Biochemist: The target is a DUF4348 domain-containing protein from Chitinophaga, possibly just one domain of it: MKCGLLSLFLCLLLLGGKAQMPDEPALKEFEAFWKKLYTAIIKKDYSAVSQYIEFPLVVKENLADTSVQIIHKEEFSKFFNIYLALPTAETFPNKYELLRARKSLTDDDLALLSDDSATIGDFEFQKIDGEWKLVYLYATDAPSAIF

The starting minibinder is: SKREKVREFLIKLARRAPRMTKEDVERLADRVMELREEYPDDEEFAEEAAAEIRELAERTGLKDGDFVERIIALVVKALTQ

This is the structural model for those sequences.
Amino acid sequence: MKCGLLSLFLCLLLLGGKAQMPDEPALKEFEAFWKKLYTAIIKKDYSAVSQYIEFPLVVKENLADTSVQIIHKEEFSKFFNIYLALPTAETFPNKYELLRARKSLTDDDLALLSDDSATIGDFEFQKIDGEWKLVYLYATDAPSAIF
Amino acid sequence: SKREKVREFLIKLARRAPRMTKEDVERLADRVMELREEYPDDEEFAEEAAAEIRELAERTGLKDGDFVERIIALVVKALTQ
């Protein structure tokens, strides 16, 4: 412990935004949630995936577009199958293969994780009544096309 | 490229900001890259980049200050490491 004062100073900076850093139990809870959701997605088990959705699911197609698509539970399987087949701007042929290649959460993903909010790729999650749910999905890779 | 990573993080910011446009994102990304060159010292760069990102977020209606700070940290990390 060579720079205890400096280390304490960095901790105080982070604790000044204490709500910005999840504690270890909260981190483990989100990781467990993501593993279950990811597994269901990769298996294309859309019934299982739907358990993790806050319906109606809000799908956004453009940054500046106020138009949104609302997906109800009975439409979800068909919608999500189409979503997974969408092309990407990257070397992967579609969203499904891009997600398969992820395998695990990245450091950048964890940096955006809070006690009640998370962002992973096209997915935005919120903790609602103690349960993690997918609340927003960005269905276009318009960031590349927009830039 | 580092600019592409910065742009990707700023797109995540813009997704939560009601009035932040694609042009705002491109301008801010360019400005952040300019600041990196203008301020070689990591801490000075971080302070200047944070100020610019916070200002745009505030002006474009993003209310989640915690999320803004997390994006700032990612941008700074991308350009200092």
């Amino acid at each position: 412990m060579k720079c205890g004062l400096l280390s304490l100073f960095l901790c105080l900076l982070l604790l000044g935004g204490k709500a910005q850093m999840p504690d270890e139990p909260a981190l483990k809870e989100f990781e467990a949630f993501w593993k279950k959701l990811y597994t269901a997605i990769i298996k294309k088990d859309y019934s299982a995936v739907s358990q993790y959705i806050e319906f109606p699911l809000v799908v956004k197609e453009n940054l500046a577009d106020t138009s949104v698509q609302i997906i109800h539970k009975e439409e979800f399987s068909k919608f999500f199958n189409i979503y997974l087949a969408l092309p990407t701007a990257e070397t992967f042929p579609n969203k499904y293969e891009l997600l398969r290649a992820r395998k695990s959460l990245t450091d950048d993903d964890l940096a955006l994780l809070s006690d009640d909010s998370a962002t992973i790729g096209d997915f935005e999650f919120q903790k609602i009544d103690g349960e993690w749910k997918l609340v927003y999905l960005y269905a276009t890779d318009a960031p590349s096309a927009i830039f | 490229s580092k600019r592409e990573k910065v742009r990707e993080f700023l797109i995540k910011l813009a997704r939560r900001a009601p009035r932040m446009t694609k042009e705002d994102v491109e301008r801010l990304a360019d400005r952040v890259m300019e600041l990196r060159e203008e301020y070689p010292d990591d801490e000075e760069f971080a302070e200047e980049a944070a100020a610019e990102i916070r200002e745009l977020a505030e002006r474009t209606g993003l209310k989640d200050g915690d999320f803004v700070e997390r994006i700032i940290a990612l941008v700074v990390k991308a350009l200092t490491q």

Structural biologist: All structures and outcomes here are computer predictions, and none has been confirmed by experiment.

Biochemist: What does I11->V/R16->K do to the binder?

Structural biologist: Computed binding goes down, so the starting sequence remains the working design. On binder helix 1, R16 hydrogen-bonds to target S117 and T119 and forms a salt bridge with E124. Lysine keeps only the bridge, probably because it lacks arginine's broad, branched head. Either residue at 11 just grazes target L63. The binder also moves, and its R15 loses a backbone hydrogen bond to target Y138.

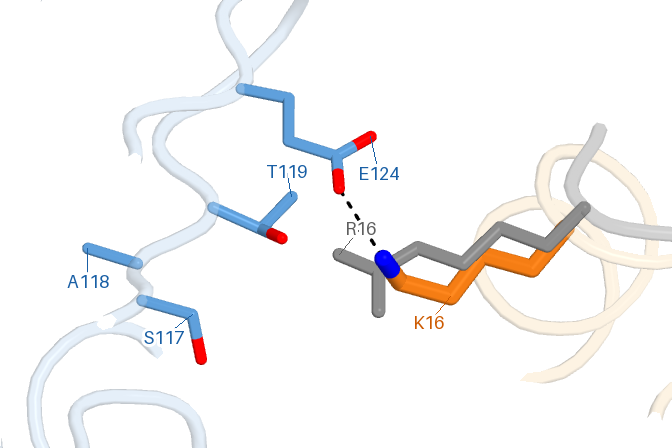
R16->K near target S117, T119 and E124, with the old side chain gray, the new one orange and target residues blue. Only one of the repeated predictions is pictured each time, with dashes for its possible hydrogen bonds; the text follows the consensus of the predictions, so the two can differ.

Biochemist: What about E8->P/A73->V?

Structural biologist: Computed binding goes up, and this variant becomes the working design. The binder settles differently, but neither position, in helices 1 and 4, holds a steady contact before or after. The contacts don't explain the gain.

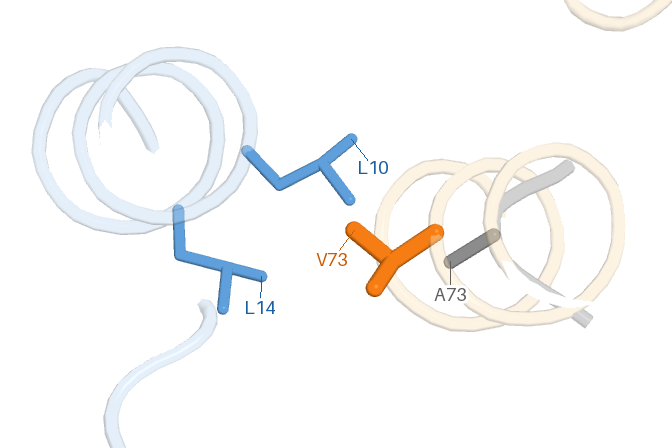
A73->V with target L10 and L14.

Biochemist: And R16->K/K77->D?

Structural biologist: That sends computed binding down. Lysine lies against target E124 and keeps the salt bridge, but loses the hydrogen bond to T119. In a shifted pose, D77 on binder helix 4 brushes target C3 and S7, where K77 had no lasting contact.

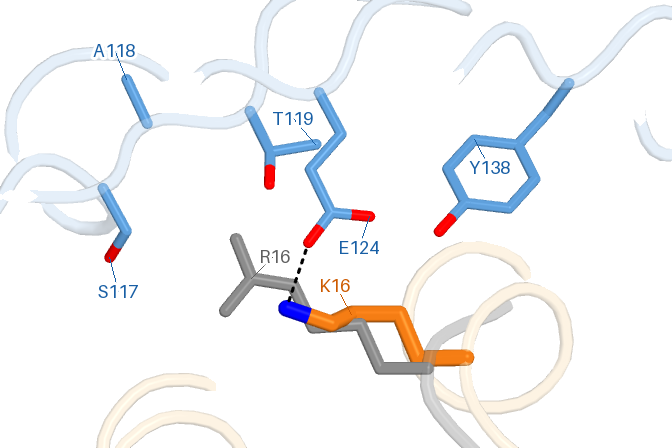
R16->K with target S117, T119, E124 and Y138.

Biochemist: How does F9->G/L74->F fare?

Structural biologist: Computed binding goes down sharply, and the binder can't be placed reliably. In the working design, F9 rests against target D108, and L74 against D108, A111 and L112. Glycine removes a large packing surface while phenylalanine may crowd the neighboring one, so either could be responsible.

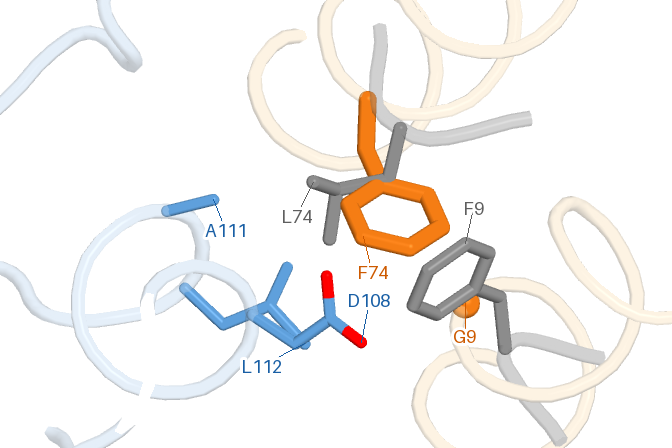
L74->F and F9->G with target D108, A111 and L112.

Biochemist: What happens with K22->G/A46->K?

Structural biologist: Computed binding goes down. Position 22, in binder helix 2, skims target L63 either way. In helix 3, K46 leans on target L15 as the binder moves, whereas alanine only grazed target L6 and F9. Glycine may loosen its helix, but the contacts offer no clear cause.

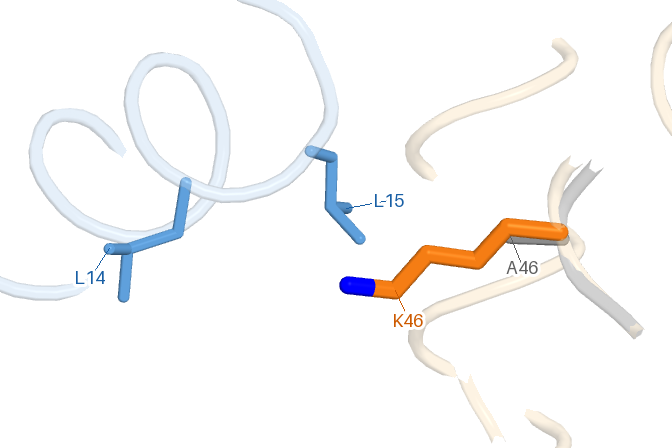
A46->K with target L14 and L15, the old binder laid onto the new pose.

Biochemist: And R7->Q/E47->M?

Structural biologist: Here computed binding goes a long way down. Binder position 7 loses a faint touch on target P143, and M47 gains one on target F9. Changes that small don't account for the drop.

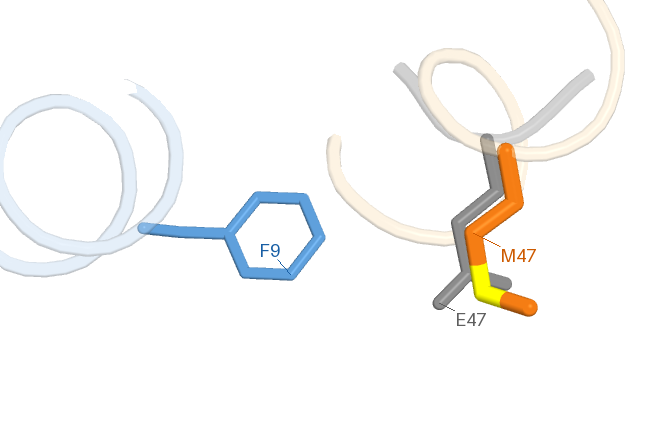
E47->M with target F9.

Biochemist: What comes of R16->F/D66->E?

Structural biologist: Computed binding goes down steeply, leaving no trustworthy complex. Phenylalanine can't supply R16's hydrogen bond to target T119 or its salt bridge with E124. On binder helix 4, D66 sits against target K18 and A19 and hydrogen-bonds to the K18 backbone, a fit that the longer glutamate might spoil.

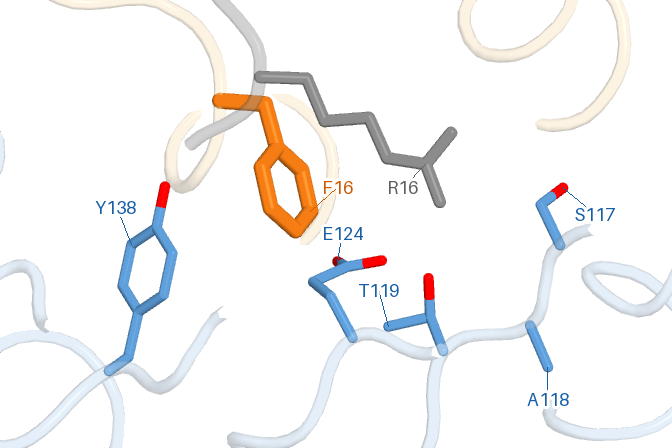
R16->F with target S117, T119, E124 and Y138.

Biochemist: How about A14->G/R16->K?

Structural biologist: By a wide margin, computed binding goes down. Without its methyl group, binder position 14 hardly reaches target L63, and K16 again holds E124 but misses T119. The binder repositions, bringing its V25 against target L63 and its V73 against target G16, which evidently doesn't compensate.

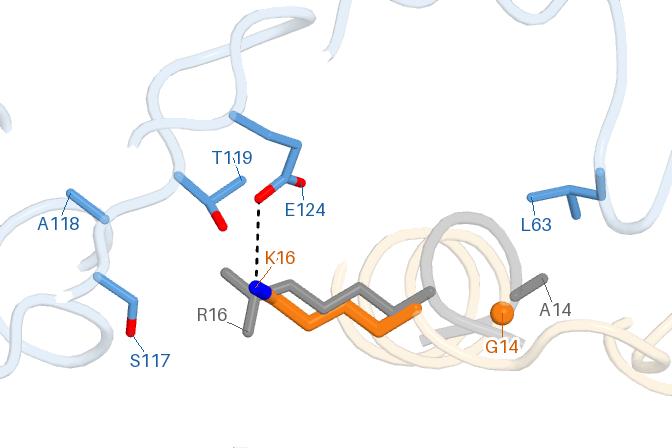
R16->K and A14->G with target L63, S117, T119 and E124.

Biochemist: What does R15->W/K22->I give?

Structural biologist: Computed binding goes far down, with no dependable placement. Binder R15 hydrogen-bonds to the backbone of target G121, pairs with D122 and lies against Y138. Tryptophan offers bulk but no positive charge for D122. Since K22 only brushes target L63, I suspect the loss of arginine more.

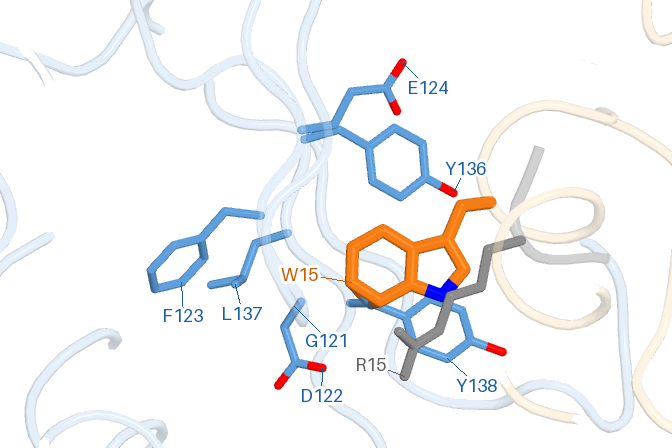
R15->W with target G121, D122, Y136 and Y138.

Biochemist: And R7->Q/E47->D?

Structural biologist: Computed binding goes down. The binder again loses its light touch on target P143, and D47 grazes target F9. With Q7 shared, aspartate costs less than methionine did at 47, perhaps because it keeps the negative charge.

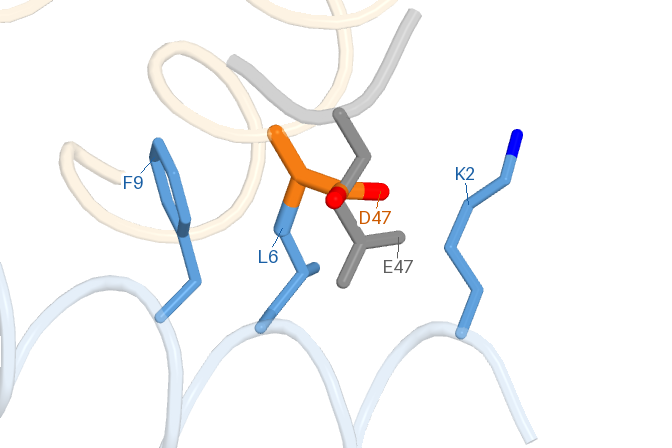
E47->D with target K2, L6 and F9.

Biochemist: What about K12->Y/R15->K?

Structural biologist: Computed binding goes down heavily. Y12 keeps the lysine's contacts with target L112 and T119 and adds G121, while K15 retains arginine's partners, G121, D122 and Y138. However, the binder shifts and its I71 leaves target L112. Keeping the same partners may not mean keeping the same fit.

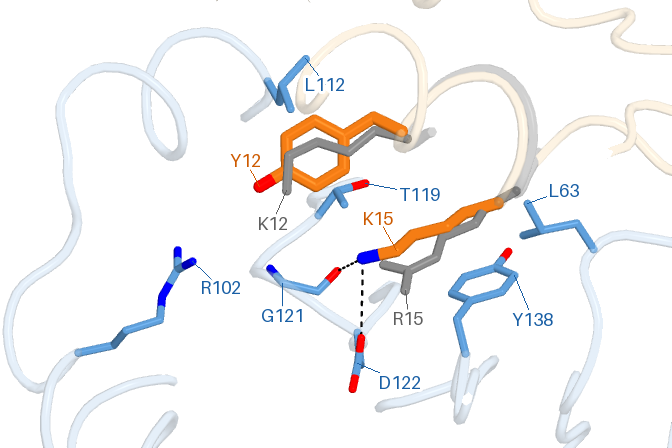
R15->K and K12->Y with target L112, T119, G121, D122 and Y138.

Biochemist: How does D66->E/L74->N do?

Structural biologist: It takes computed binding down a long way. E66 loses the hold on target K18 and A19 and merely brushes Q20. Polar N74 grazes only target A111, giving up D108 and L112, which suggests this spot needs a hydrophobic side chain. As the binder moves, its V73 meets target L13, but its R70 loses a hydrogen bond to the target A111 backbone.

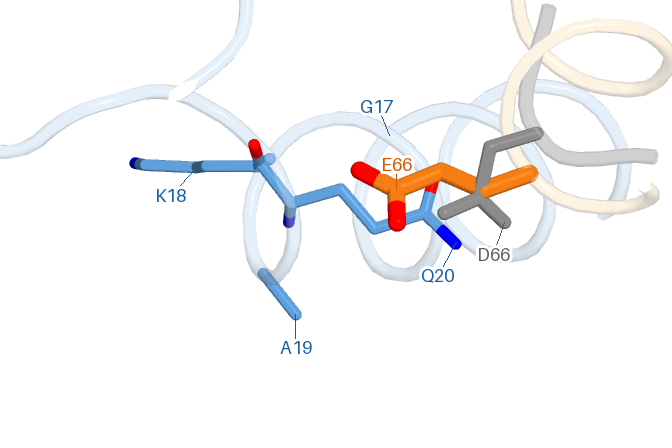
D66->E with target K18, A19 and Q20.

Biochemist: And E58->K/K77->V?

Structural biologist: Computed binding goes up, and both swaps join P8 and V73 in the working design. V77 nestles against target S7, where lysine made no steady contact. With the binder repositioned, its V73 meets target C11 and its R16 lies closer against target E124. A compact nonpolar group plausibly suits the target's greasy N-terminal helix. Position 58, in binder helix 3, stays off the interface, though its charge reversal could contribute.

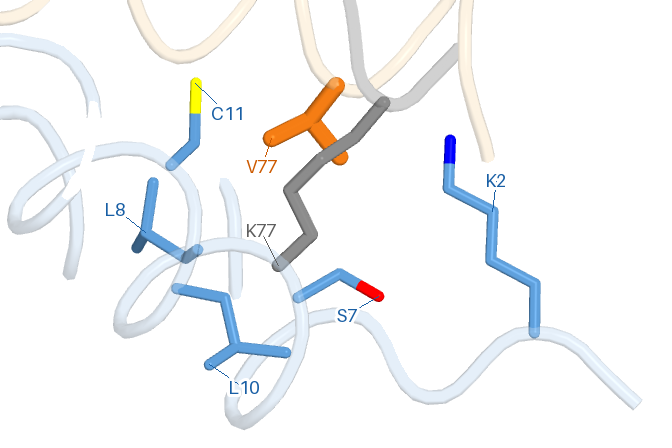
K77->V with target S7, L8, L10 and C11.

Biochemist: What happens with E43->I/D66->L?

Structural biologist: Computed binding goes down sharply. Binder position 43 stays clear of the target. D66 now only skims target K18, A19, Q20 and S114, whereas leucine presses on K18, and binder R70 loses its packing against target L112. As with glutamate, a larger residue at 66 may disturb R70, one helical turn away.

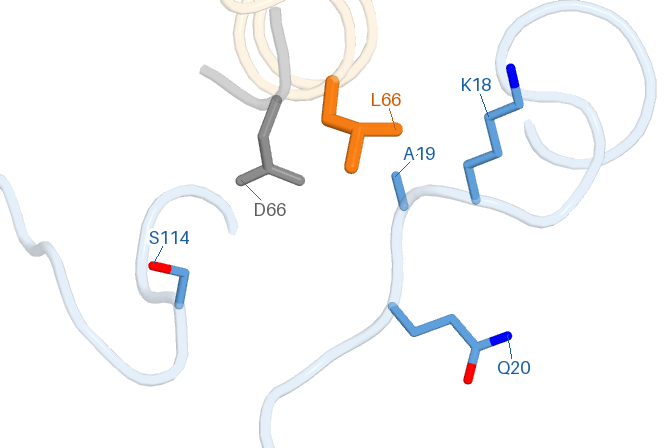
D66->L with target K18, A19, Q20 and S114.

Biochemist: How about I72->E/L74->I?

Structural biologist: With those, computed binding goes down. I74 keeps target A111 and L112 but loses D108, so leucine's shape may matter as well as its greasiness. Position 72 has no stable contact either way. Binder E69 gains hydrogen bonds to the backbone of target K18 and A19, without rescuing the variant.

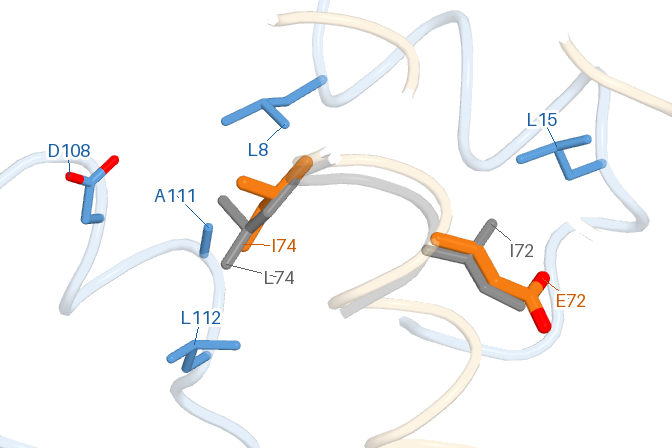
L74->I and I72->E with target L8, L15, D108, A111 and L112.

Biochemist: And R16->V/A78->R?

Structural biologist: Computed binding goes far down, and the docking becomes unreliable. Valine is short and nonpolar, unable to replace R16's bonds to target S117, T119 and E124. Binder A78 has no steady partner to lose, though arginine there could bring its own problems.

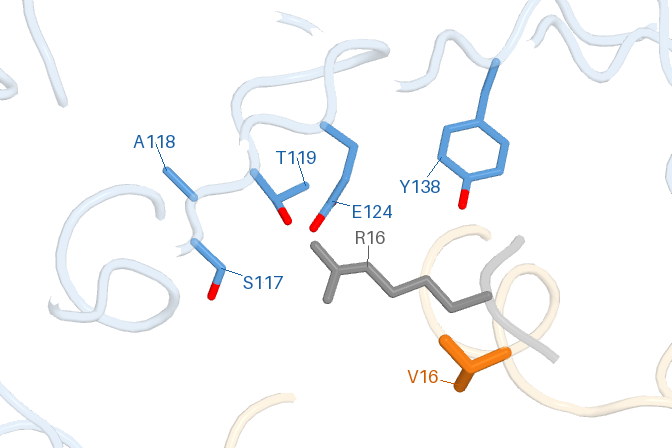
R16->V with target S117, T119, E124 and Y138.

Biochemist: What does R15->K/A46->T do?

Structural biologist: Down goes computed binding, steeply, with no convincing complex. Binder R15 now hydrogen-bonds to target T140 besides engaging G121, D122 and Y138, while A46 has no lasting contact. Both variants with lysine at 15 fare badly, hinting that charge alone is insufficient, though each carries another swap.

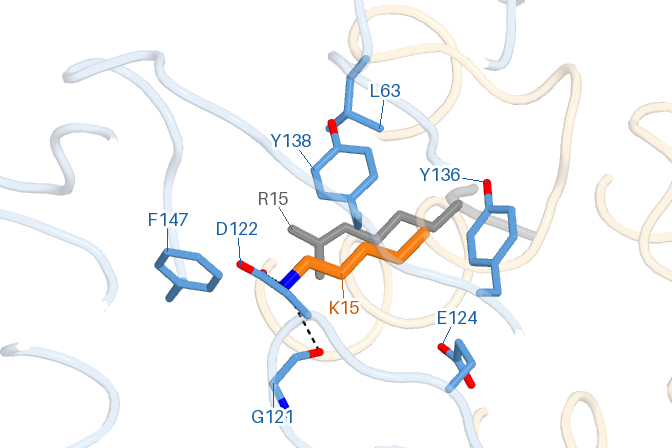
R15->K with target G121, D122, Y136 and Y138.

Biochemist: What about K5->W/P8->M?

Structural biologist: Computed binding goes down. W5, unlike the lysine, rests on target M1, while M8 loses proline's light touch on target S144 and A145. Binder F9, I72 and V77 pick up target M1, L15 and C3 respectively, but binder K12 leaves target T119. Extra contact with the target's N-terminal stretch apparently doesn't offset the losses.

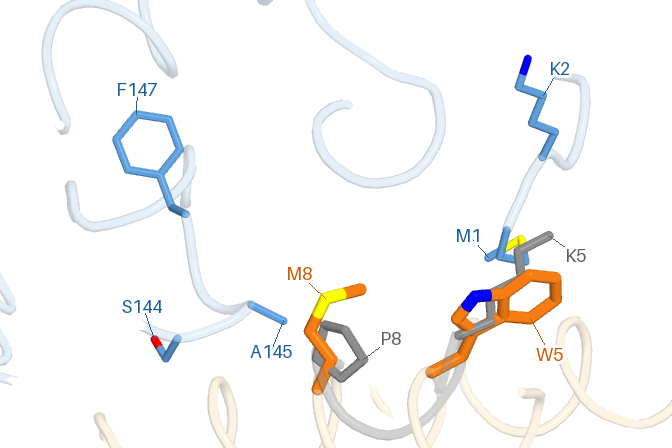
P8->M and K5->W with target M1, S144 and A145.

Biochemist: And P8->K/V77->K?

Structural biologist: Computed binding goes down substantially. K8 trades target S144 and A145 for a salt bridge with E90, and K77 lies against target L10 instead of S7. The binder shifts, its E43 meeting target F9, while its K12 loses target T119 and its V73 loses target C11. Both variants that replace P8 lose the T119 contact, so proline may help position helix 1.

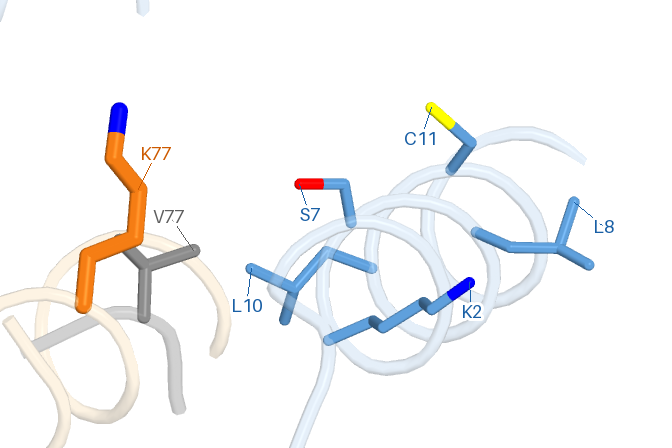
V77->K with target S7, L10 and C11.

Biochemist: Which design comes out best overall?

Structural biologist: The one carrying E8->P/E58->K/A73->V/K77->V. Its computed binding is far above the start's, and its interface is predicted with confidence: SKREKVRPFLIKLARRAPRMTKEDVERLADRVMELREEYPDDEEFAEEAAAEIRELAKRTGLKDGDFVERIIVLVVVALTQ

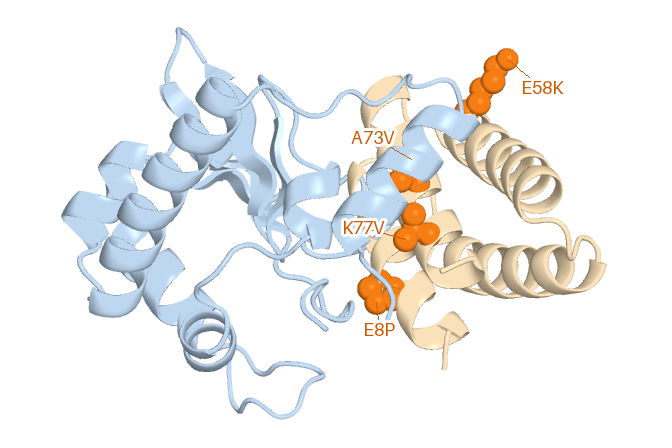
The whole final complex, with the target pale blue, the binder pale orange and side chains that differ from the start as orange spheres.

Biochemist: So what does this target want from a binder?

Structural biologist: The predictions favor a polar anchor on helix 1 and mostly hydrophobic packing from helix 4, though paired swaps leave individual contributions uncertain. The anchor is arginine at 15, for target G121, D122, Y138 and T140, and at 16, for target S117, T119 and E124. Nearby, binder F9 covers target D108, A14 meets target L63, and K12 lies along target L112 and T119 while hydrogen-bonding to the A145 backbone.

On helix 4, binder F67, I71 and L74 gather around target L112, and R70 hydrogen-bonds to the backbone of target Q20, A111 and L113. Leucine is favored at 74 and the short aspartate at 66. Valines at 73 and 77 suit the target's N-terminal helix at S7, C11 and L15, and proline at 8 and lysine at 58 belong to the favored combination.

The predictions argue against replacing either anchoring arginine, even with lysine, and against glycine at 9 or 14, larger residues at 66 or a charge at 77. Nor do they reward new peripheral contacts that come at the cost of those around target L112 and T119.